Scientist: How does a binder cover a long strip of greasy side chains interrupted by arginines? That is the problem on UPF0291 protein EUBELI_00985 from Lachnospira eligens.

The target sequence is: MVTEKTLERINELYHKSKAEGLTDAELAEQKQLRADYVKAFRENLRGQLESIKIKNPDGSLIDVKARHDEKMKRLAEEQAEKGN

The starting 93-residue minibinder is: SILQLIDDPFDLPMDFIKEYLEIILADAPNAERPLRRAERELRRALRQLVRDTIRANPGMKLTAKQVARQFMEKLNKVLAKAKAVHRKLKASQ

Folding the sequences together gives this model.
């Protein structure tokens, strides 16, 4: 989650960069804040998509994350069985 | 390595949302076309994820359209937040 203060600072640095440029320290700050914003937004979206449950006719639930984790587990088991 | 990886099913949608956000934050002139493309690719990637999930569950009776609706509703809400941030950045110019 990105705070309102984070967005305010991103906005300030953006407009300063257009008007007069940024110091090296301000450029580093801008880069970090943008990365933080992107990371938090992606984690939020992923979490919301992972929370979706697909209901089978028999009442059991399926979700994309559980299917991926199960597939990874099966592949690891298959590799161990082959003696790799 | 033996655990050389099966791609995380969310990798592609998350790559496109990253691209989308980076375009918003840069707020460069003529960003509209790249934003539309990134959004189209994001939606395409998410639909493919749904189709792959259904294909992996042969007993499932729901259609790809029925399942995708739930995913698109979440995406639409999240993208609305990103678009609101973009409007705030542009309004401050």
């Amino acid at each position: 989650m990105v705070t309102e203060k984070t967005l305010e600072r991103i906005n300030e640095l953006y407009h300063k960069s257009k008007a007069e440029g940024l110091t090296d320290a301000e450029l580093a700050e801008q880069k970090q804040l943008r990365a933080d914003y992107v990371k938090a937004f992606r984690e939020n979206l992923r979490g919301q998509l992972e929370s979706i449950k697909i209901k089978n006719p028999d009442g059991s639930l399926i979700d994309v994350k559980a299917r991926h984790d199960e597939k990874m587990k099966r592949l690891a088991e298959e590799q161990a069985e082959k003696g790799n | 390595s033996i655990l050389q990886l099966i791609d995380d099913p969310f990798d592609l949608p998350m790559d496109f949302i990253k691209e989308y956000l980076e375009i918003i934050l840069a707020d460069a002139p003529n960003a509209e076309r790249p934003l539309r493309r990134a959004e189209r690719e994001l939606r395409r990637a998410l639909r493919q994820l749904v189709r792959d999930t259904i294909r992996a569950n042969p007993g499932m009776k729901l259609t790809a359209k029925q399942v995708a609706r739930q995913f698109m509703e979440k995406l639409n809400k999240v993208l609305a937040k990103a678009k609101a941030v973009h409007r705030k950045l542009k309004a401050s110019q």

Colleague: Every structure and outcome here is computed, not measured. The binder's first helix lies along target Val38, Phe41, Arg42, Leu45 and Leu49, while its third runs from target Ile54 to Leu7.

Scientist: Does p.Met14Gln + p.Leu21Met make the binder stick better?

Colleague: Yes, predicted binding improves greatly. In the first helix, Met14 lay against target Arg42, Leu45 and Arg46; Gln14 concentrates on Arg42, hydrogen-bonding to its backbone and side chain. Binder Met21 keeps target Phe41 and trades Val38 for Tyr37. The pose also shifts, so neither change earns sole credit. Both carry forward.

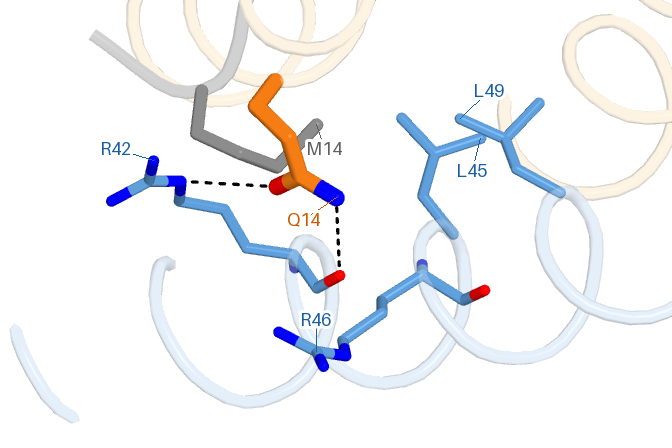
Binder p.Met14Gln beside target Arg42, Leu45, Arg46 and Leu49, with the old side chain gray, the new orange and the target blue. The close-ups each come from a single predicted structure, whose polar contacts are dashed; only those that persist from model to model count as bonds in the text.

Scientist: Could p.Ile6Phe + p.Ile17Glu cost the binder some grip?

Colleague: Yes, the predicted grip loosens sharply. Both sit in the first helix. Phe6 trades target Ile62 for Ile52. Glu17 forms a salt bridge with target Arg42, but binder Gln14 loses its hydrogen bonds there. Placing a charge against target Phe41 and Leu45 may cost more than the bridge repays.

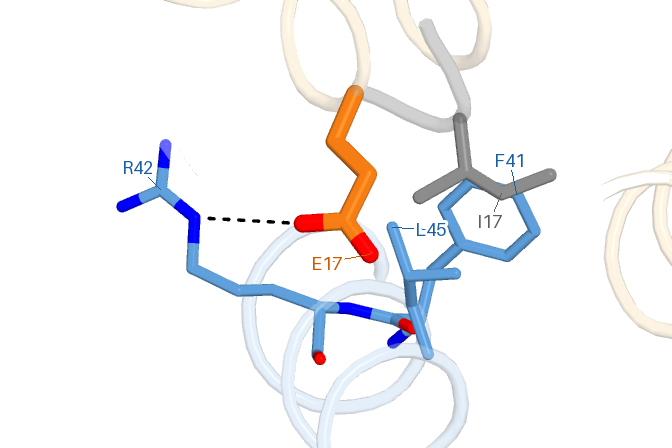
Binder p.Ile17Glu beside target Phe41, Arg42 and Leu45.

Scientist: Should I expect p.Met60Tyr + p.Gln70Ile to leave binding intact, or alter it?

Colleague: Expect it to stay about the same. Loop residue Met60 only grazed the target, whereas Tyr60 meets target Ile62 and hydrogen-bonds to Arg67. In the third helix, Ile70 adds target Ile54 to Ile52. Other contacts are lost, and neither change is kept.

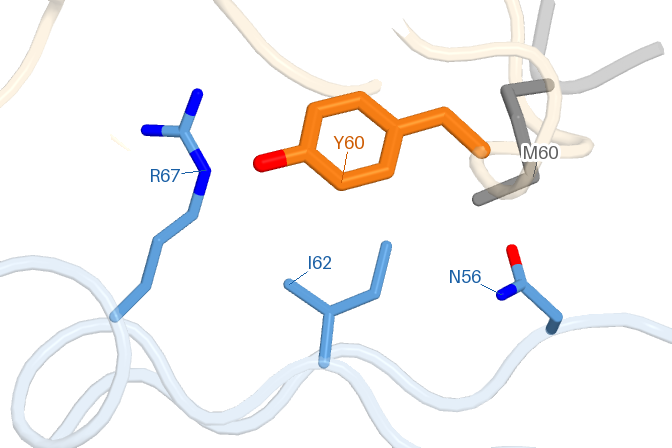
Binder p.Met60Tyr near target Asn56, Ile62 and Arg67, with the old binder overlaid on the new pose.

Scientist: Does p.Ala28Pro + p.Ala45Lys + p.Leu62Ala + p.Leu89Met improve binding?

Colleague: Yes, slightly, in the prediction. Loop residue Pro28 rests on target Tyr14, where alanine had no lasting contact, and third-helix Met89 reaches target Asn11 as well as Leu7. Binder positions 45 and 62 make no steady contact before or after. Proline against an aromatic ring plausibly helps, though nothing isolates it. All four join the best design so far.

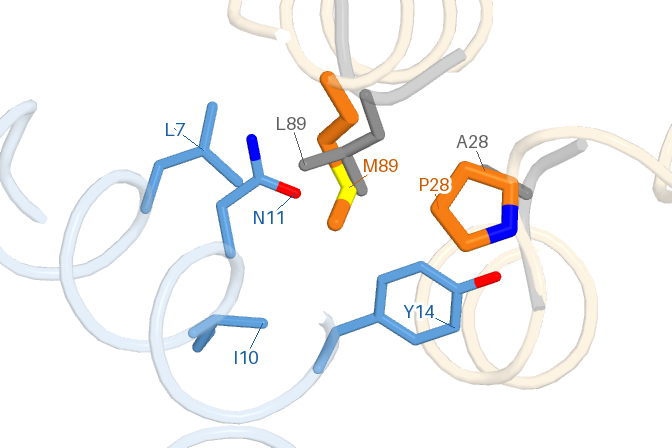
Binder p.Leu89Met and p.Ala28Pro with target Leu7, Ile10, Asn11 and Tyr14.

Scientist: Could p.Gln4Glu + p.Phe10Trp weaken the hold?

Colleague: Yes, the modelled hold loosens slightly. First-helix Trp10 keeps phenylalanine's contacts with target Arg46, Glu50 and His68, adding Leu49 and a hydrogen bond to His68. Binder position 4 stays off the interface, and some third-helix contacts disappear. The local gains don't explain the decline.

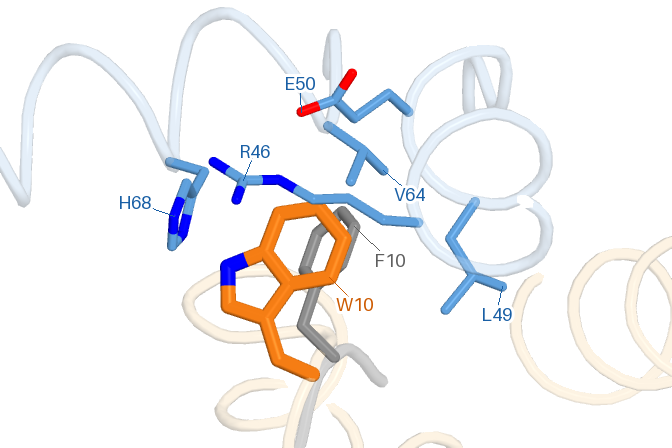
Binder p.Phe10Trp among target Arg46, Leu49, Glu50, Val64 and His68.

Scientist: Would p.Leu25Ser + p.Val85Leu preserve binding, or alter it?

Colleague: Alter it, much for the worse, with no reliable arrangement predicted. Binder Leu25 lay against target Arg34 and Tyr37, and binder Val85 against target Leu7, Tyr37 and Phe41. Serine may remove needed nonpolar surface, or leucine may crowd a snug site, but there are no trustworthy new contacts to tell us.

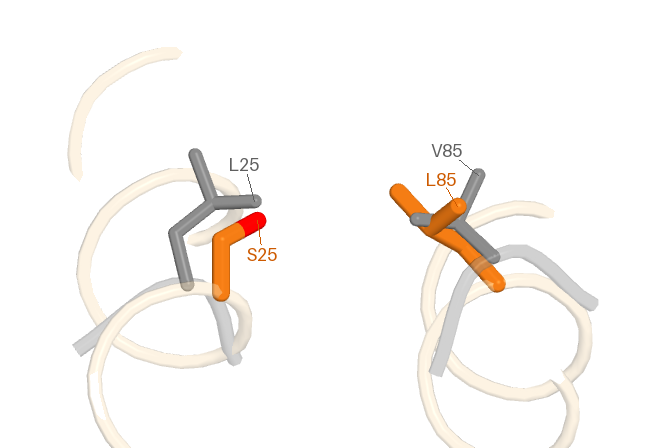
Binder p.Leu25Ser and p.Val85Leu, with the old binder overlaid on the new pose.

Scientist: Does p.Asp11Glu + p.Pro28Leu + p.Met60Gln + p.Lys74His make it stick better?

Colleague: No, predicted binding is far worse. Binder residue 28 leaves target Tyr14 for Ile10 and Tyr37, perhaps reseating the loop. Third-helix His74 adds hydrogen bonds to target Gln48, while binder Gln14 loses its own to target Arg42. Binder positions 11 and 60 remain without steady partners. The blame could be shared.

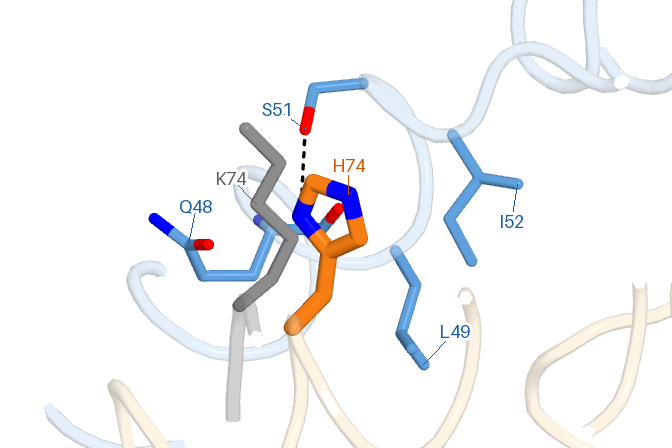
Binder p.Lys74His beside target Gln48, Leu49, Ser51 and Ile52.

Scientist: Could p.Ile6Val + p.Val78Trp cost some grip?

Colleague: Yes, the computed grip loosens. Third-helix Val78 nestled among target Phe41, Asn44, Leu45 and Gln48. Tryptophan hydrogen-bonds to the Phe41 backbone but loses Asn44 and Gln48, suggesting it is too bulky to settle there. Binder residue 6 also moves from target Ile62 to Arg67.

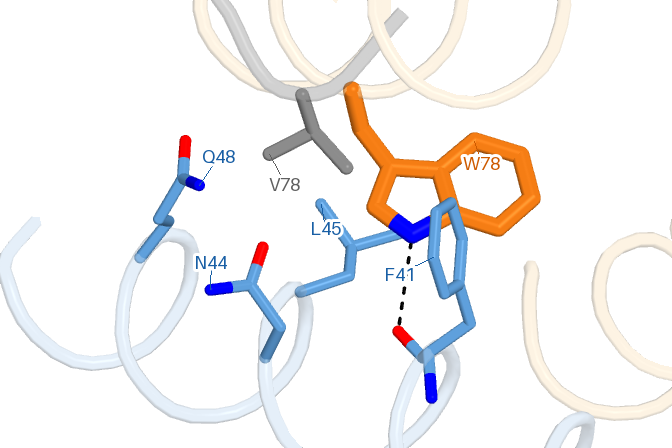
Binder p.Val78Trp among target Phe41, Asn44, Leu45 and Gln48.

Scientist: Should p.Pro9Ile + p.Phe10Trp leave binding intact, or shift it?

Colleague: Shift it for the better, the prediction says, and both changes are kept. Binder Trp10 again hydrogen-bonds to target His68, now gaining Leu49 and Val64 while giving up Glu50. Binder Pro9 only brushed target Leu49, and Ile9 has no steady partner. Since Trp10 fared slightly worse alongside Glu4, context matters: removing proline may steady the first helix or help seat the larger ring.

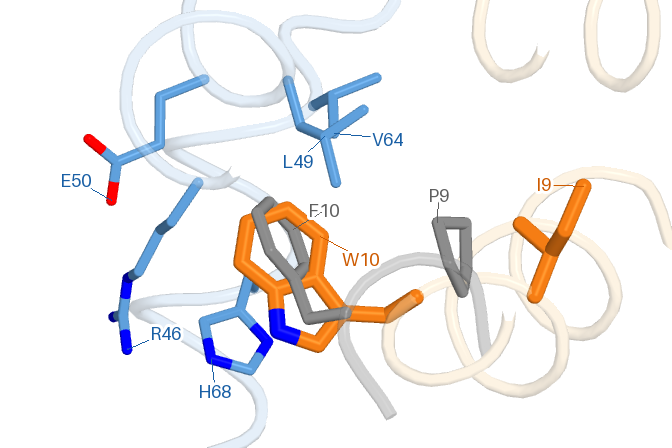
Binder p.Phe10Trp and p.Pro9Ile with target Arg46, Leu49, Glu50, Val64 and His68.

Scientist: Does p.Gln14Met + p.Pro29Val + p.Phe71His + p.Gln93Asn strengthen binding?

Colleague: No, predicted binding stays roughly where it was. Binder Gln14 had already lost its side-chain hydrogen bonds, and methionine reproduces its remaining contacts. Loop residue Val29 eases away from target Tyr14, third-helix His71 loses target Val64, and terminal Asn93 gains a hydrogen bond to target His15. These may cancel, and none is kept.

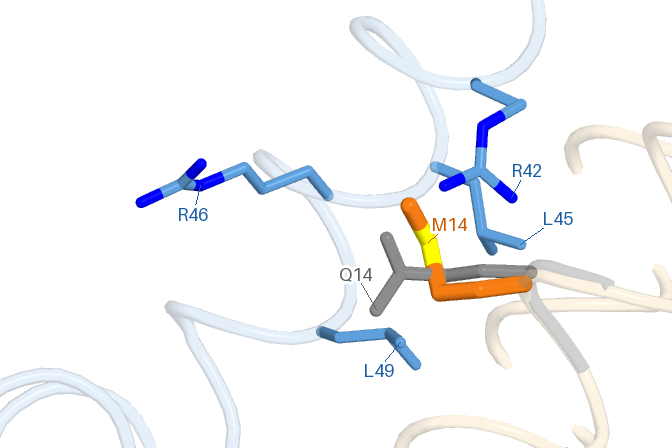
Binder p.Gln14Met beside target Arg42, Leu45, Arg46 and Leu49.

Scientist: Could p.Gln14Met + p.Pro29Val + p.Lys65His + p.Gln93Asn loosen the grip?

Colleague: No, the modelled grip stays much as before. The three repeated changes behave as they just did, and third-helix position 65 has no steady contact either way. This variant retains binder Phe71 yet fares similarly, hinting that histidine there is tolerated. The best design so far stands.

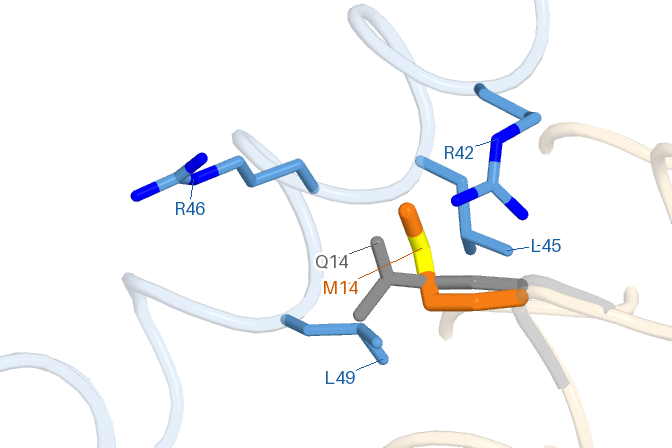
Binder p.Gln14Met in this variant, with target Arg42, Leu45, Arg46 and Leu49.

Scientist: Should I expect p.Pro28Phe + p.Met60Ile to preserve binding, or alter it?

Colleague: Expect a large turn for the worse. Binder Phe28 abandons target Tyr14 for Ile10, Arg34 and Tyr37, and binder residue 60 loses target Pro57. This echoes leucine at 28, suggesting that larger side chains misplace the loop, although both variants also alter position 60.

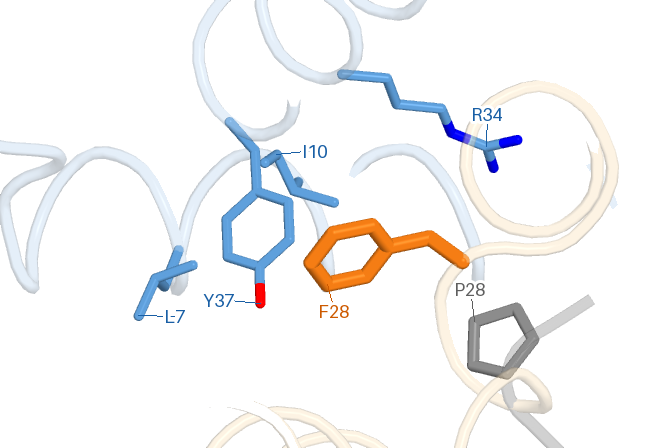
Binder p.Pro28Phe near target Leu7, Ile10, Arg34 and Tyr37, with the old binder overlaid on the new pose.

Scientist: Does p.Met21Phe + p.Thr63Gly help the binder stick?

Colleague: No, it makes predicted binding worse. Binder Met21 spans target Tyr37, Val38 and Phe41, while the stiffer phenylalanine loses Val38. Binder Thr63 only skimmed the target, and glycine has no steady contact. Poorer fit at 21 or a floppier third helix could be responsible.

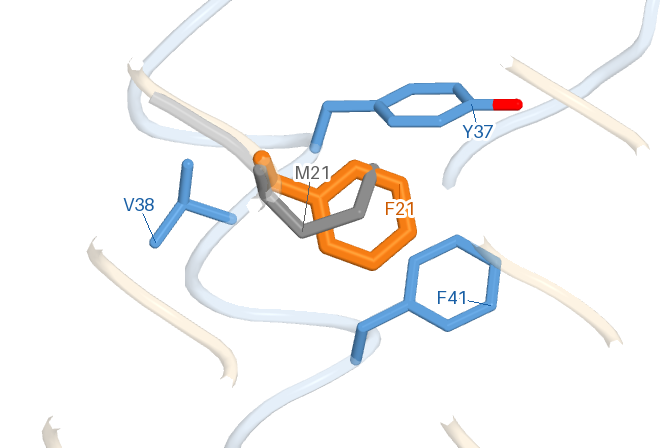
Binder p.Met21Phe beside target Tyr37, Val38 and Phe41.

Scientist: Could p.Thr63Leu + p.Lys81Leu cost any grip?

Colleague: No, the predicted grip is about the same. In the third helix, Leu63 skims target Ile54 through Pro57 as threonine did. Leu81 leans on target Phe41, presumably replacing lysine's hydrocarbon stem. Neither is carried forward.

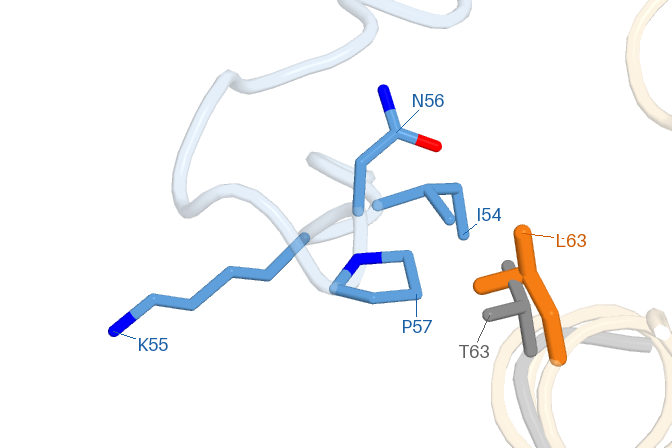
Binder p.Thr63Leu near target Ile54, Lys55, Asn56 and Pro57.

Scientist: Would p.Gln14Met + p.Thr63Leu + p.Gln70Leu + p.Lys81Leu leave binding intact, or shift it?

Colleague: Leave it essentially intact, as modelled. Binder positions 14, 63 and 81 keep their partners. Leu70 holds target Ile52 but cannot make glutamine's hydrogen bond to the target Lys53 backbone, which therefore seems dispensable here. These changes aren't kept.

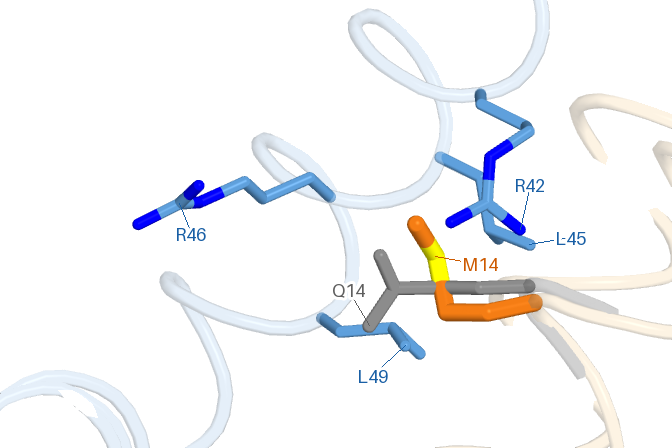
Binder p.Gln14Met against target Arg42, Leu45, Arg46 and Leu49.

Scientist: Which design is best overall?

Colleague: The one carrying p.Pro9Ile + p.Phe10Trp + p.Met14Gln + p.Leu21Met + p.Ala28Pro + p.Ala45Lys + p.Leu62Ala + p.Leu89Met. It is predicted to bind far better than the start, with a confidently modelled interface.

Its sequence is: SILQLIDDIWDLPQDFIKEYMEIILADPPNAERPLRRAERELRRKLRQLVRDTIRANPGMKATAKQVARQFMEKLNKVLAKAKAVHRKMKASQ

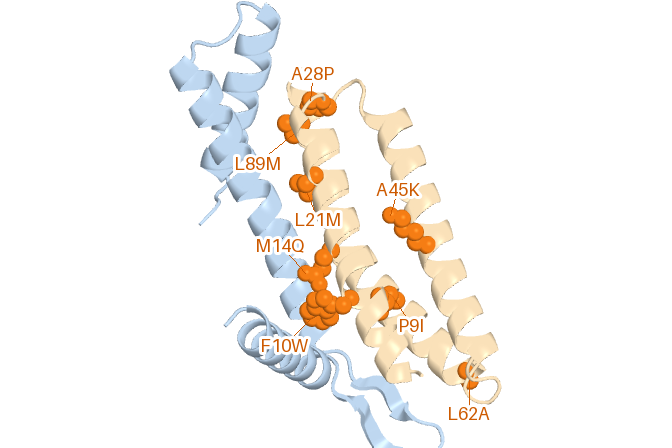
The final complex, with the target pale blue, the binder pale orange and side chains differing from the start as orange spheres.

Scientist: What does this target want from a binder?

Colleague: The predictions favor nonpolar side chains sized to fit. Binder Ile17, Met21, Leu25, Val78 and Val85 cover the patch around target Tyr37, Phe41 and Leu45. Binder Trp10, paired with Ile9, spans target Leu49 and His68, while compact Pro28 meets target Tyr14. Binder Phe71 sits against target Ile52, and Met89 against target Leu7. Binder position 14 accepts glutamine or methionine in the final setting, and nearby aspartates pair with target Arg42 and Arg67.

Because the changes came in groups, the warnings are inferences. The predictions disfavor an acid at binder position 17, large side chains at 28 or 78, Ser25 with Leu85, and Phe21 with Gly63. They don't reliably reward an extra hydrogen bond or salt bridge, so weigh each against the packing it disturbs.